# Reading an antibody interface with a TetR-type protein

The starting design is an antibody Fv modelled against an HTH tetR-type domain-containing protein from Pseudomonadota. Its heavy chain (HC) sits over a short target loop and the flanking helices, while its light chain (LC) covers the neighbouring helical surface.

Target sequence: MARYSPDHKEKTRNAIIEASAARMRVGGLDAVGVAGIMAECGLTHGGFYAHFASREALLVAAIERLFDKAIDGIARSQEKYGETALSRYVDFYLSPRHRDDLAIGCPIPVLAADISRAGGEVKLAFDKGLDRLADQLGQAMPQAASRSAAKKAALALLGEMAGVLGLSRAMGDQKQSAELLSGKRKALAI

Starting design: VH: EVQLQQSGTVLARPGASVKMSCEASGYTFTKYIIHWLKKRPGQGLEWIGTINPSSGYTSYNQRFKGKAKLTAVTSTSTAYMELSSLTNEDSAVYYCTRGPPSLTAGRASKYWGQGTTLTVSS VL: DIQMTQTTSSLSASLGDRVTISCRASQDIYDFLTWYQQKPDGTVKLLIYYADVLHSGVPSRFSGSGSGTDYSLTISNLEQEDVANYFCQQTISDLLTFGGGTKLEIK

This is the structural model for those sequences.
């Protein structure tokens, strides 16, 4: 076999990040174990350190990837749908599909509690991701007086929706769970 | 005040093409998407497609791909729909619509054009 | 596709009556349901969105109800200006679909 190419190493690194982000979205920080991720990617455990200095470095990269995907989704929606992108985002966020399919969901409701108990680079990565997401969503808020005001309003909106979504996922009564989502959508539309 | 003014009644023969217009006023045309809908007698409305005048992005109902083509001219704040290879099934009233501002009413269609009647006959 | 069905195509009632117009979805639409009024002159007005939220400027004699797959529009104290076609729309899917409409006439 010829020498290991930089493009091959980069593709392998991205595969490890994608697998980690997918697990993290469903099961939080603890769902990302080095041995399990490397096995899922068809790689040896020892090969991990060719790509990442530590598990913490992998978690940081996975968090960044989760927020990159969320931001790109909003940006594409804004390009497709103009100002209706905001209401479409709220409708999706507070939907049964988002409640029930963690694999397609926002990282905030799953990760917030894990991150509150974390520190260091992982907490910093989440903080940066949240700031970037709020900034992107704020660009869909045409009534704000400034970009800074729009970002602050978007962050507040994200907090309201993430809290309600998280509670709706935890509720055992499916009818009450759906009513919580519907009630919040209606309250935000006023 | 937001208005969507549609072009007048069209009489056409089978196999022809028609292009109808929806001229917007009272708002920033490029900020909002436009939906196009078809209404046949005795039937419900059908969604044809949607255009974002700013990006030119279009999305079509599968049933109308190849039948309808949506465009927009930002300098005149006008959206257009072209229907090709006309048949009697294309005889209908066609509407353009726009949603409300911001979060109010979500994805509802608040603003409607008056409709363009197309009659396709031999 | 989410099919929207209004089984009653026309309805006659008297001034002052209370009428109810039904709309059924082929699957749960989780209150993503909008009602429209189309006047005889062809103009269309938004009445209700999210199943039961009254749009600004719509008279309070209009109300919406329902959940799951079954939704209703109720018009109380019927007035002559309510002569119109009433139709529903689901807004949960990007593929927009509408009910067939219910024409309301006053005797």

Numbering is sequential along each chain. HC Lys31 and Tyr32 meet target Glu83 in the loop, and HC Ile33 rests on target Tyr81. LC Tyr50 reaches from target Asp91 to the helix bearing Arg185 and Lys186. All structures and binding outcomes here are computational predictions, and none comes from an experiment. Each mutant is made from, and compared with, the parent sequence, meaning the best design so far.

## Glutamate in place of HC Tyr32, aspartate in place of HC Asn52

Problem: What do these CDR-H1 and CDR-H2 swaps do to binding?

Solution: They weaken predicted binding. HC Tyr32 lies against target Glu83, and HC Asn52 hydrogen-bonds to the backbone of target Glu79 and Lys80. The mutant cannot be placed reliably, but adding acids near two target glutamates plausibly causes repulsion.

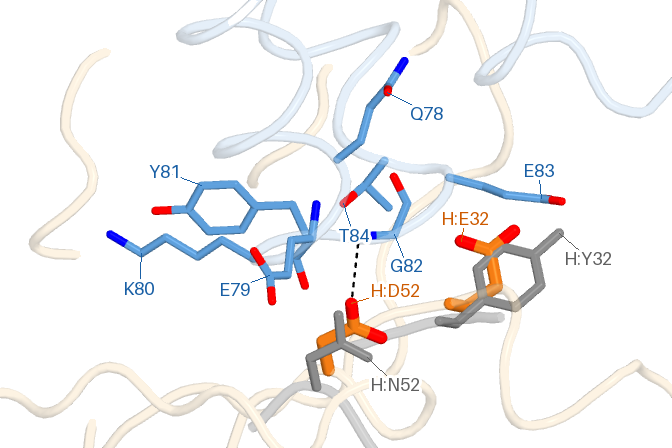
Aspartate in place of HC Asn52 and glutamate in place of HC Tyr32 appear near target Glu79, Lys80 and Glu83, with old side chains gray, new ones orange and target residues blue. Here and below, any dashes link polar atoms that lie close in one sampled model; the text counts only contacts that most of the models share.

## Lysine in place of LC Tyr50, tryptophan in place of LC Leu96

Problem: Identify the impact of these CDR-L2 and CDR-L3 swaps on binding strength.

Solution: Predicted binding strength increases, and both swaps enter the parent sequence. LC Lys50 gives up much of tyrosine's packing but replaces its hydrogen bond to target Asp91 with a salt bridge. Neither residue at LC position 96 makes a lasting target contact, while HC Leu103 gains packing and a backbone hydrogen bond to target Ser87. Either swap could be responsible.

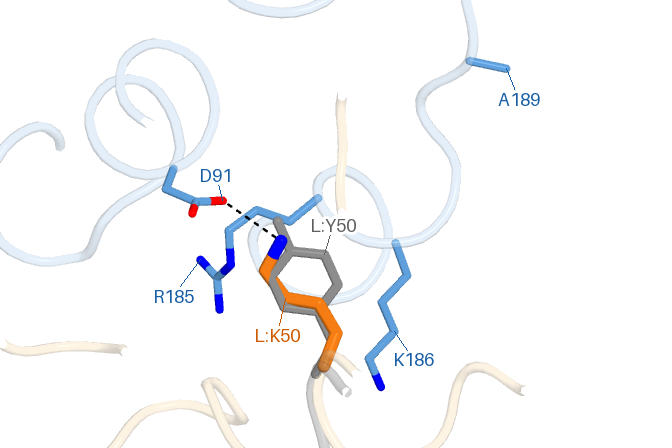
Lysine in place of LC Tyr50 appears with target Asp91, Arg185, Lys186 and Ala189.

## Valine in place of HC Ile33, proline in place of HC Ala105

Problem: For this mutant, indicate the direction of any change in binding.

Solution: Downward: modelled binding deteriorates sharply. The shorter valine keeps target Tyr81 but loses Thr84, and proline only grazes the target. HC Leu103 loses its hold on target Ser87 and Val90, perhaps because proline constrains the CDR-H3 backbone.

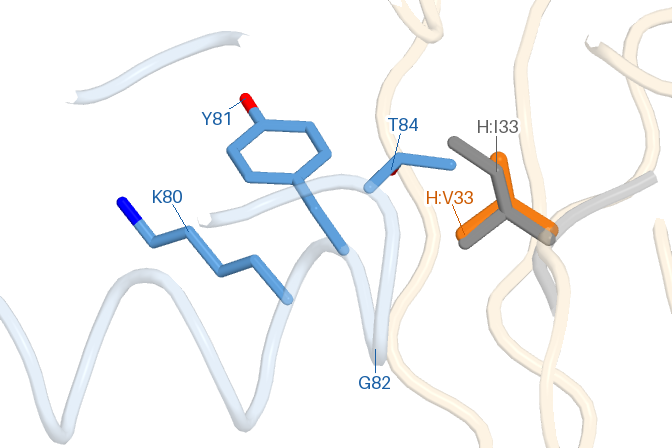
Valine in place of HC Ile33 appears with target Tyr81 and Thr84.

## Leucine in place of HC Ile33, threonine in place of HC Ser55

Problem: Do these swaps help or hurt?

Solution: They hurt predicted binding badly. HC Thr55 preserves serine's contacts with target Glu79, and HC Leu33 keeps its packing while adding a backbone hydrogen bond to target Glu83. However, HC Lys31 loses its own backbone bond there, and HC Leu103 loses contacts with target Ser87 and Val90. Altered branching may shift the loops.

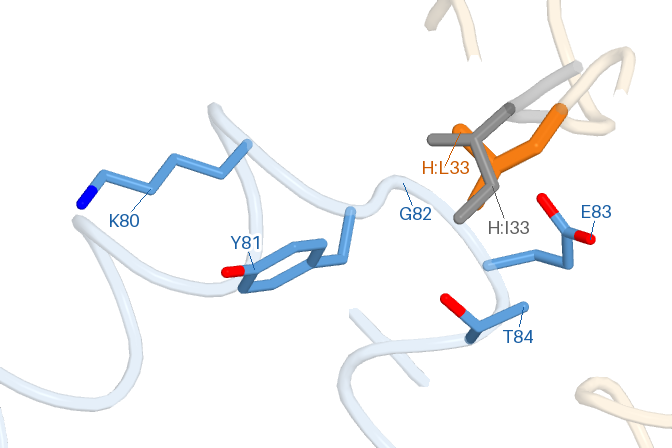
Leucine in place of HC Ile33 appears with target Tyr81, Glu83 and Thr84.

## Glutamate in place of HC Ile33, tyrosine in place of HC Arg107

Problem: Do these swaps hurt binding?

Solution: Yes, computed binding suffers greatly. In the parent sequence, HC Ile33 nestles against target Tyr81 and Thr84, and HC Arg107 lies along target Arg88 despite their like charges. The mutant has no dependable pose. Putting a charge into a nonpolar contact is one possible cause.

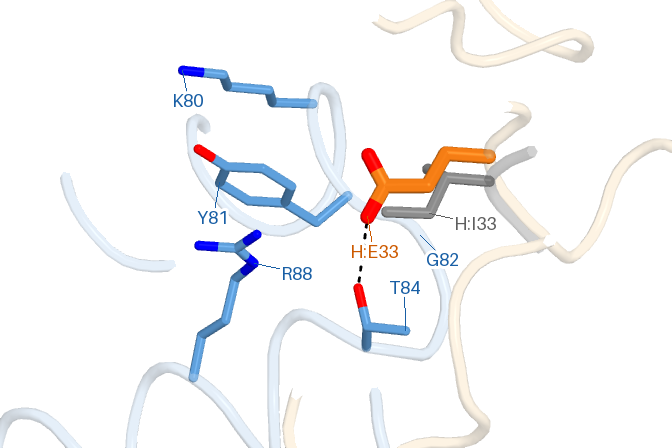
Glutamate in place of HC Ile33 appears with target Tyr81, Thr84 and Arg88.

## Glutamate in place of HC Gly99, alanine in place of HC Pro100

Problem: Do these CDR-H3 swaps make a better binder?

Solution: Yes, they are predicted to, and both are carried forward. Neither original residue engages the target steadily. HC Glu99 now packs against and hydrogen-bonds to target Thr84, and forms a salt bridge with target Arg88. HC Ala100 merely brushes target Thr84. The well-matched acid is a likely explanation, although removing proline may also let the loop adjust.

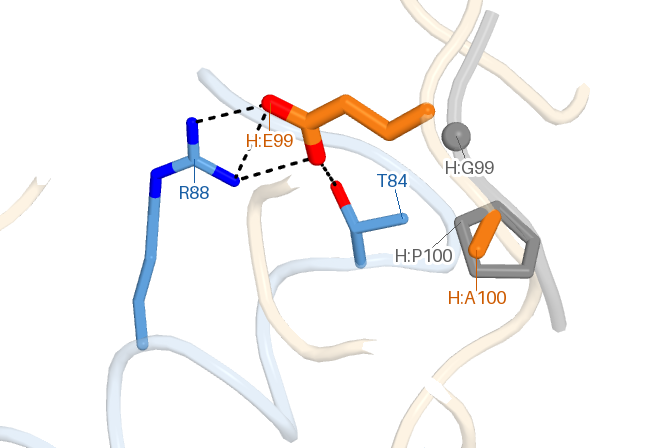
Glutamate in place of HC Gly99 and alanine in place of HC Pro100 appear with target Thr84 and Arg88.

## Tyrosine in place of HC Arg107, glutamate in place of LC Lys50

Problem: What does this pair do to binding?

Solution: It greatly weakens predicted binding. Both original residues form salt bridges with target Asp91. HC Tyr107 offers packing and a hydrogen bond to the target Arg88 backbone, while LC Glu50 pairs with target Arg185. These contacts apparently cannot compensate for depriving target Asp91 of its positive partners.

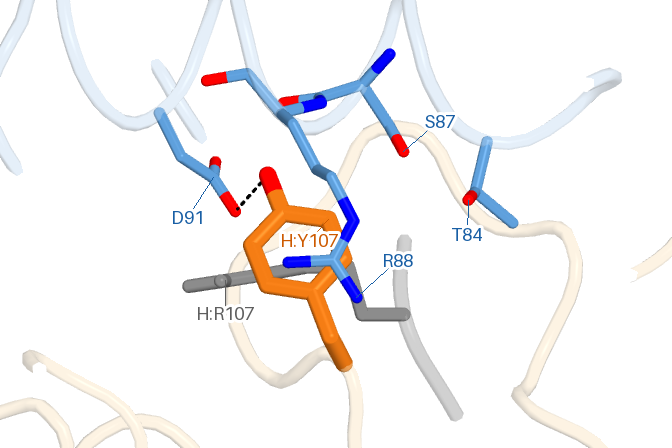
Tyrosine in place of HC Arg107 appears with target Ser87, Arg88 and Asp91.

## Arginine in place of both HC Ser55 and LC Tyr30

Problem: Identify the impact of these two arginines on binding strength.

Solution: Predicted binding strength decreases steeply. HC Ser55 hydrogen-bonds to the target Glu79 backbone, while LC Tyr30 covers target Pro96 and makes a backbone hydrogen bond with target Arg185. No trustworthy complex emerges for the mutant. Crowding at the serine site or repulsion near target Arg185 might contribute.

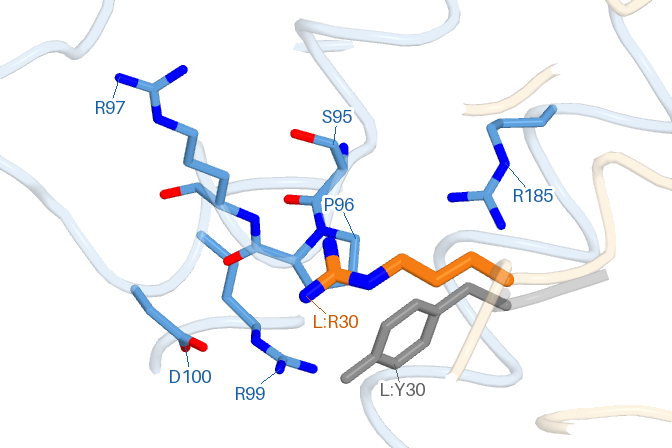
Arginine in place of LC Tyr30 is overlaid on the parent sequence's pose, near target Pro96 and Arg185.

## Leucine in place of both HC Ile33 and LC Ile92

Problem: For this mutant, indicate which way binding moves, if at all.

Solution: Downward: computed binding deteriorates markedly. HC Leu33 still meets target Tyr81, and LC position 92 has no stable target contact before or after. LC Asp94 loses a hydrogen bond to target Tyr81, and HC Tyr32 leaves target Thr84, but other contacts form. The contacts alone do not explain so large a drop.

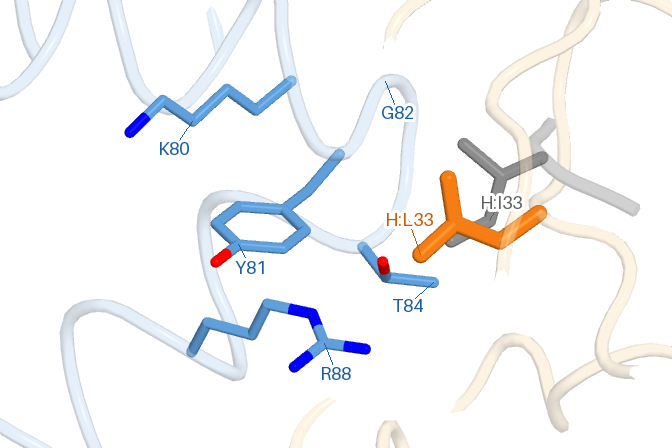
Leucine in place of HC Ile33 appears with target Lys80, Tyr81 and Thr84.

## Isoleucine in place of HC Tyr32, glutamate in place of LC Asp31

Problem: Do these CDR-H1 and CDR-L1 swaps help or hurt?

Solution: Neither: predicted binding holds about steady, and the parent sequence stays. LC Glu31 retains aspartate's hydrogen bond to target Ser182 and salt bridge with target Lys186. HC Ile32 gives up most of tyrosine's packing against target Glu83 and Thr84, suggesting that the ring is dispensable here.

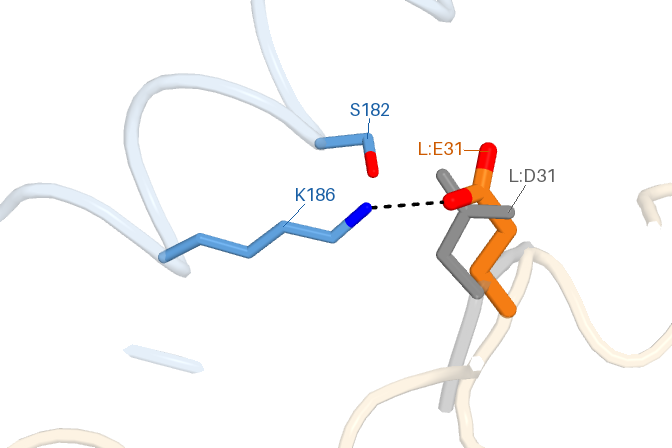
Glutamate in place of LC Asp31 appears with target Ser182 and Lys186.

## Valine in place of HC Ile33, leucine in place of HC Ser102

Problem: Does this combination hurt binding?

Solution: Yes, it hurts modelled binding. Valine still touches target Tyr81, and leucine, like serine, only skims target Ser87. Despite some new packing elsewhere, HC Leu103 leaves target Val90 and LC Asp94 loses its bond to target Tyr81, so the cost may be indirect.

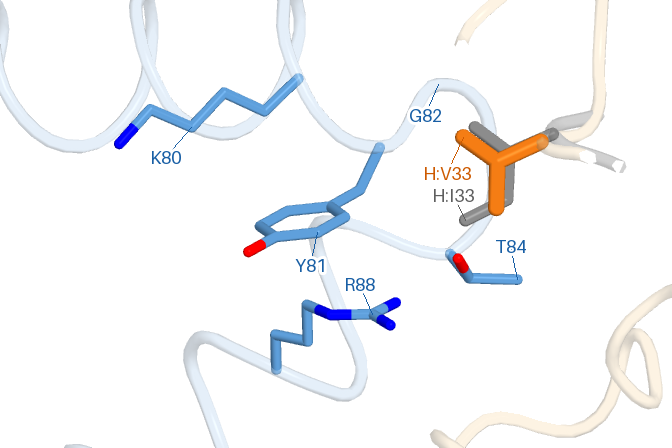
Valine in place of HC Ile33 appears with target Tyr81, Thr84 and Arg88.

## Threonine in place of HC Ser102, serine in place of HC Thr104

Problem: Do these CDR-H3 swaps make a better binder?

Solution: No, predicted binding is about the same, and neither swap is kept. The original residues make only glancing contact, with target Ser87 and Ala189 respectively, and their replacements make none that lasts. Exchanging these small hydroxyl side chains seems to put little at stake.

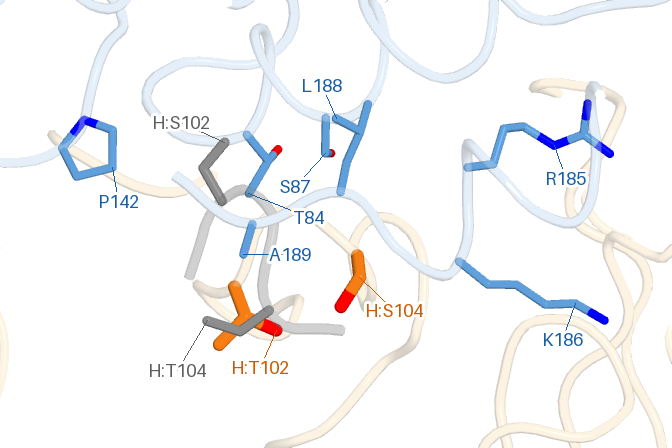
Threonine in place of HC Ser102 and serine in place of HC Thr104 appear with target Ser87 and Ala189.

## Arginine in place of HC Ile33, tyrosine in place of LC Lys50

Problem: What do these swaps do to binding?

Solution: They severely weaken predicted binding. In the parent sequence, HC Ile33 contacts target Tyr81 and LC Lys50 pairs with target Asp91, but the mutant's placement is uncertain. Since the starting design accommodates LC Tyr50, suspicion falls on the long, charged arginine in a packing site.

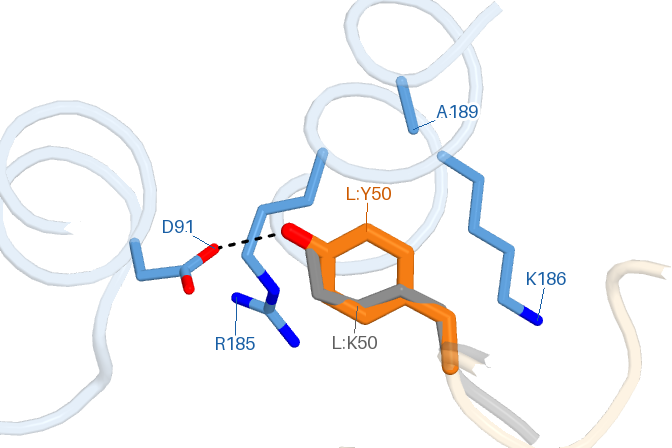
Tyrosine in place of LC Lys50 appears with target Asp91, Arg185, Lys186 and Ala189.

## Threonine in place of HC Ala108, tyrosine in place of LC Lys50

Problem: Identify the impact of this pair on binding strength.

Solution: Computed binding strength increases, and both swaps are kept. LC Tyr50 trades lysine's salt bridge for a hydrogen bond to target Asp91, and its ring lies against target Asp91, Arg185, Lys186 and Ala189. Framework residue LC Tyr49 also reaches target Ala189. Broader packing may help, but so may HC Thr108, which, like alanine, makes no persistent target contact yet could shape CDR-H3. The earlier gain with LC Lys50 therefore need not come from lysine itself.

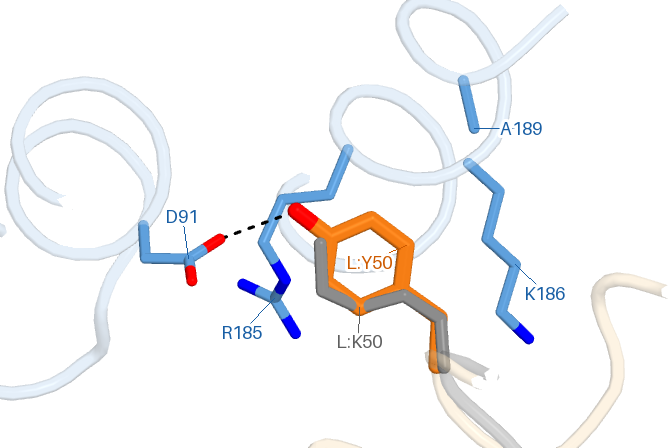
Tyrosine in place of LC Lys50 appears beside target Asp91, Arg185, Lys186 and Ala189.

## Phenylalanine in place of HC Ile33, methionine in place of LC Tyr30

Problem: For this mutant, indicate the direction of any change in binding.

Solution: Downward: predicted binding deteriorates greatly, with no reliable pose to inspect. Phenylalanine may be too bulky where isoleucine meets target Tyr81, and flexible methionine may not reproduce tyrosine's fit against target Pro96 and Ala178.

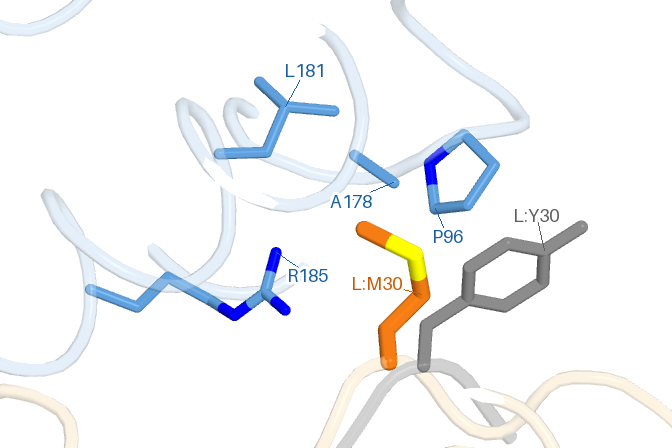
Methionine in place of LC Tyr30 appears with target Pro96, Ala178 and Arg185.

## The final design and what the target wants

The best design overall is the mutant that introduces HC Thr108 and restores LC Tyr50. It differs from the start by HC Glu99, Ala100 and Thr108 and LC Trp96. Its predicted binding is far better, and its interface is modelled with confidence.

Final design: VH: EVQLQQSGTVLARPGASVKMSCEASGYTFTKYIIHWLKKRPGQGLEWIGTINPSSGYTSYNQRFKGKAKLTAVTSTSTAYMELSSLTNEDSAVYYCTREAPSLTAGRTSKYWGQGTTLTVSS VL: DIQMTQTTSSLSASLGDRVTISCRASQDIYDFLTWYQQKPDGTVKLLIYYADVLHSGVPSRFSGSGSGTDYSLTISNLEQEDVANYFCQQTISDLWTFGGGTKLEIK

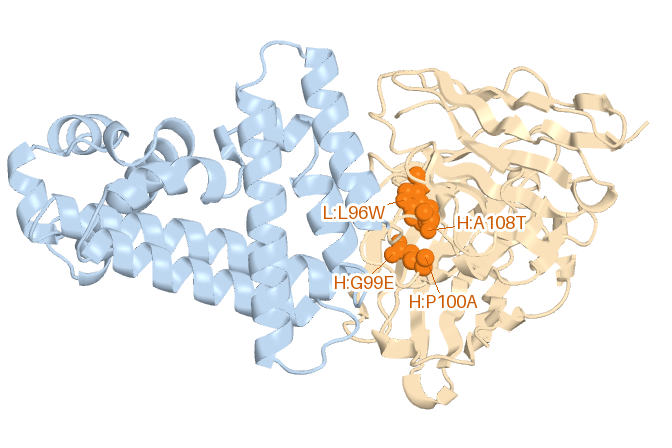
The final complex shows the target in pale blue, the binder in pale orange and side chains that differ from the start as orange spheres.

On the heavy chain, the predictions favor isoleucine at position 33 against target Tyr81, with small, neutral polar residues at HC 52 and 55 bonding to the target Glu79 backbone. In CDR-H3, they favor glutamate at HC 99 for target Thr84 and Arg88, leucine at HC 103 for target Leu86 and Val90, and arginine at HC 107 for target Asp91. That loop's backbone also hydrogen-bonds to target Ser87.

On the light chain, they favor tyrosines at positions 30 and 50, covering target Pro96 and the surface between Asp91 and Ala189. Acids at LC 31 and 52 complement target Lys186, and either aspartate or glutamate appears acceptable at LC 31.

The predictions discourage replacing HC Ile33, even conservatively, adding acids near target Glu79 and Glu83, replacing LC Tyr30, or leaving target Asp91 without a positive partner. Because every mutant carries two swaps, each of these single-position preferences remains an inference.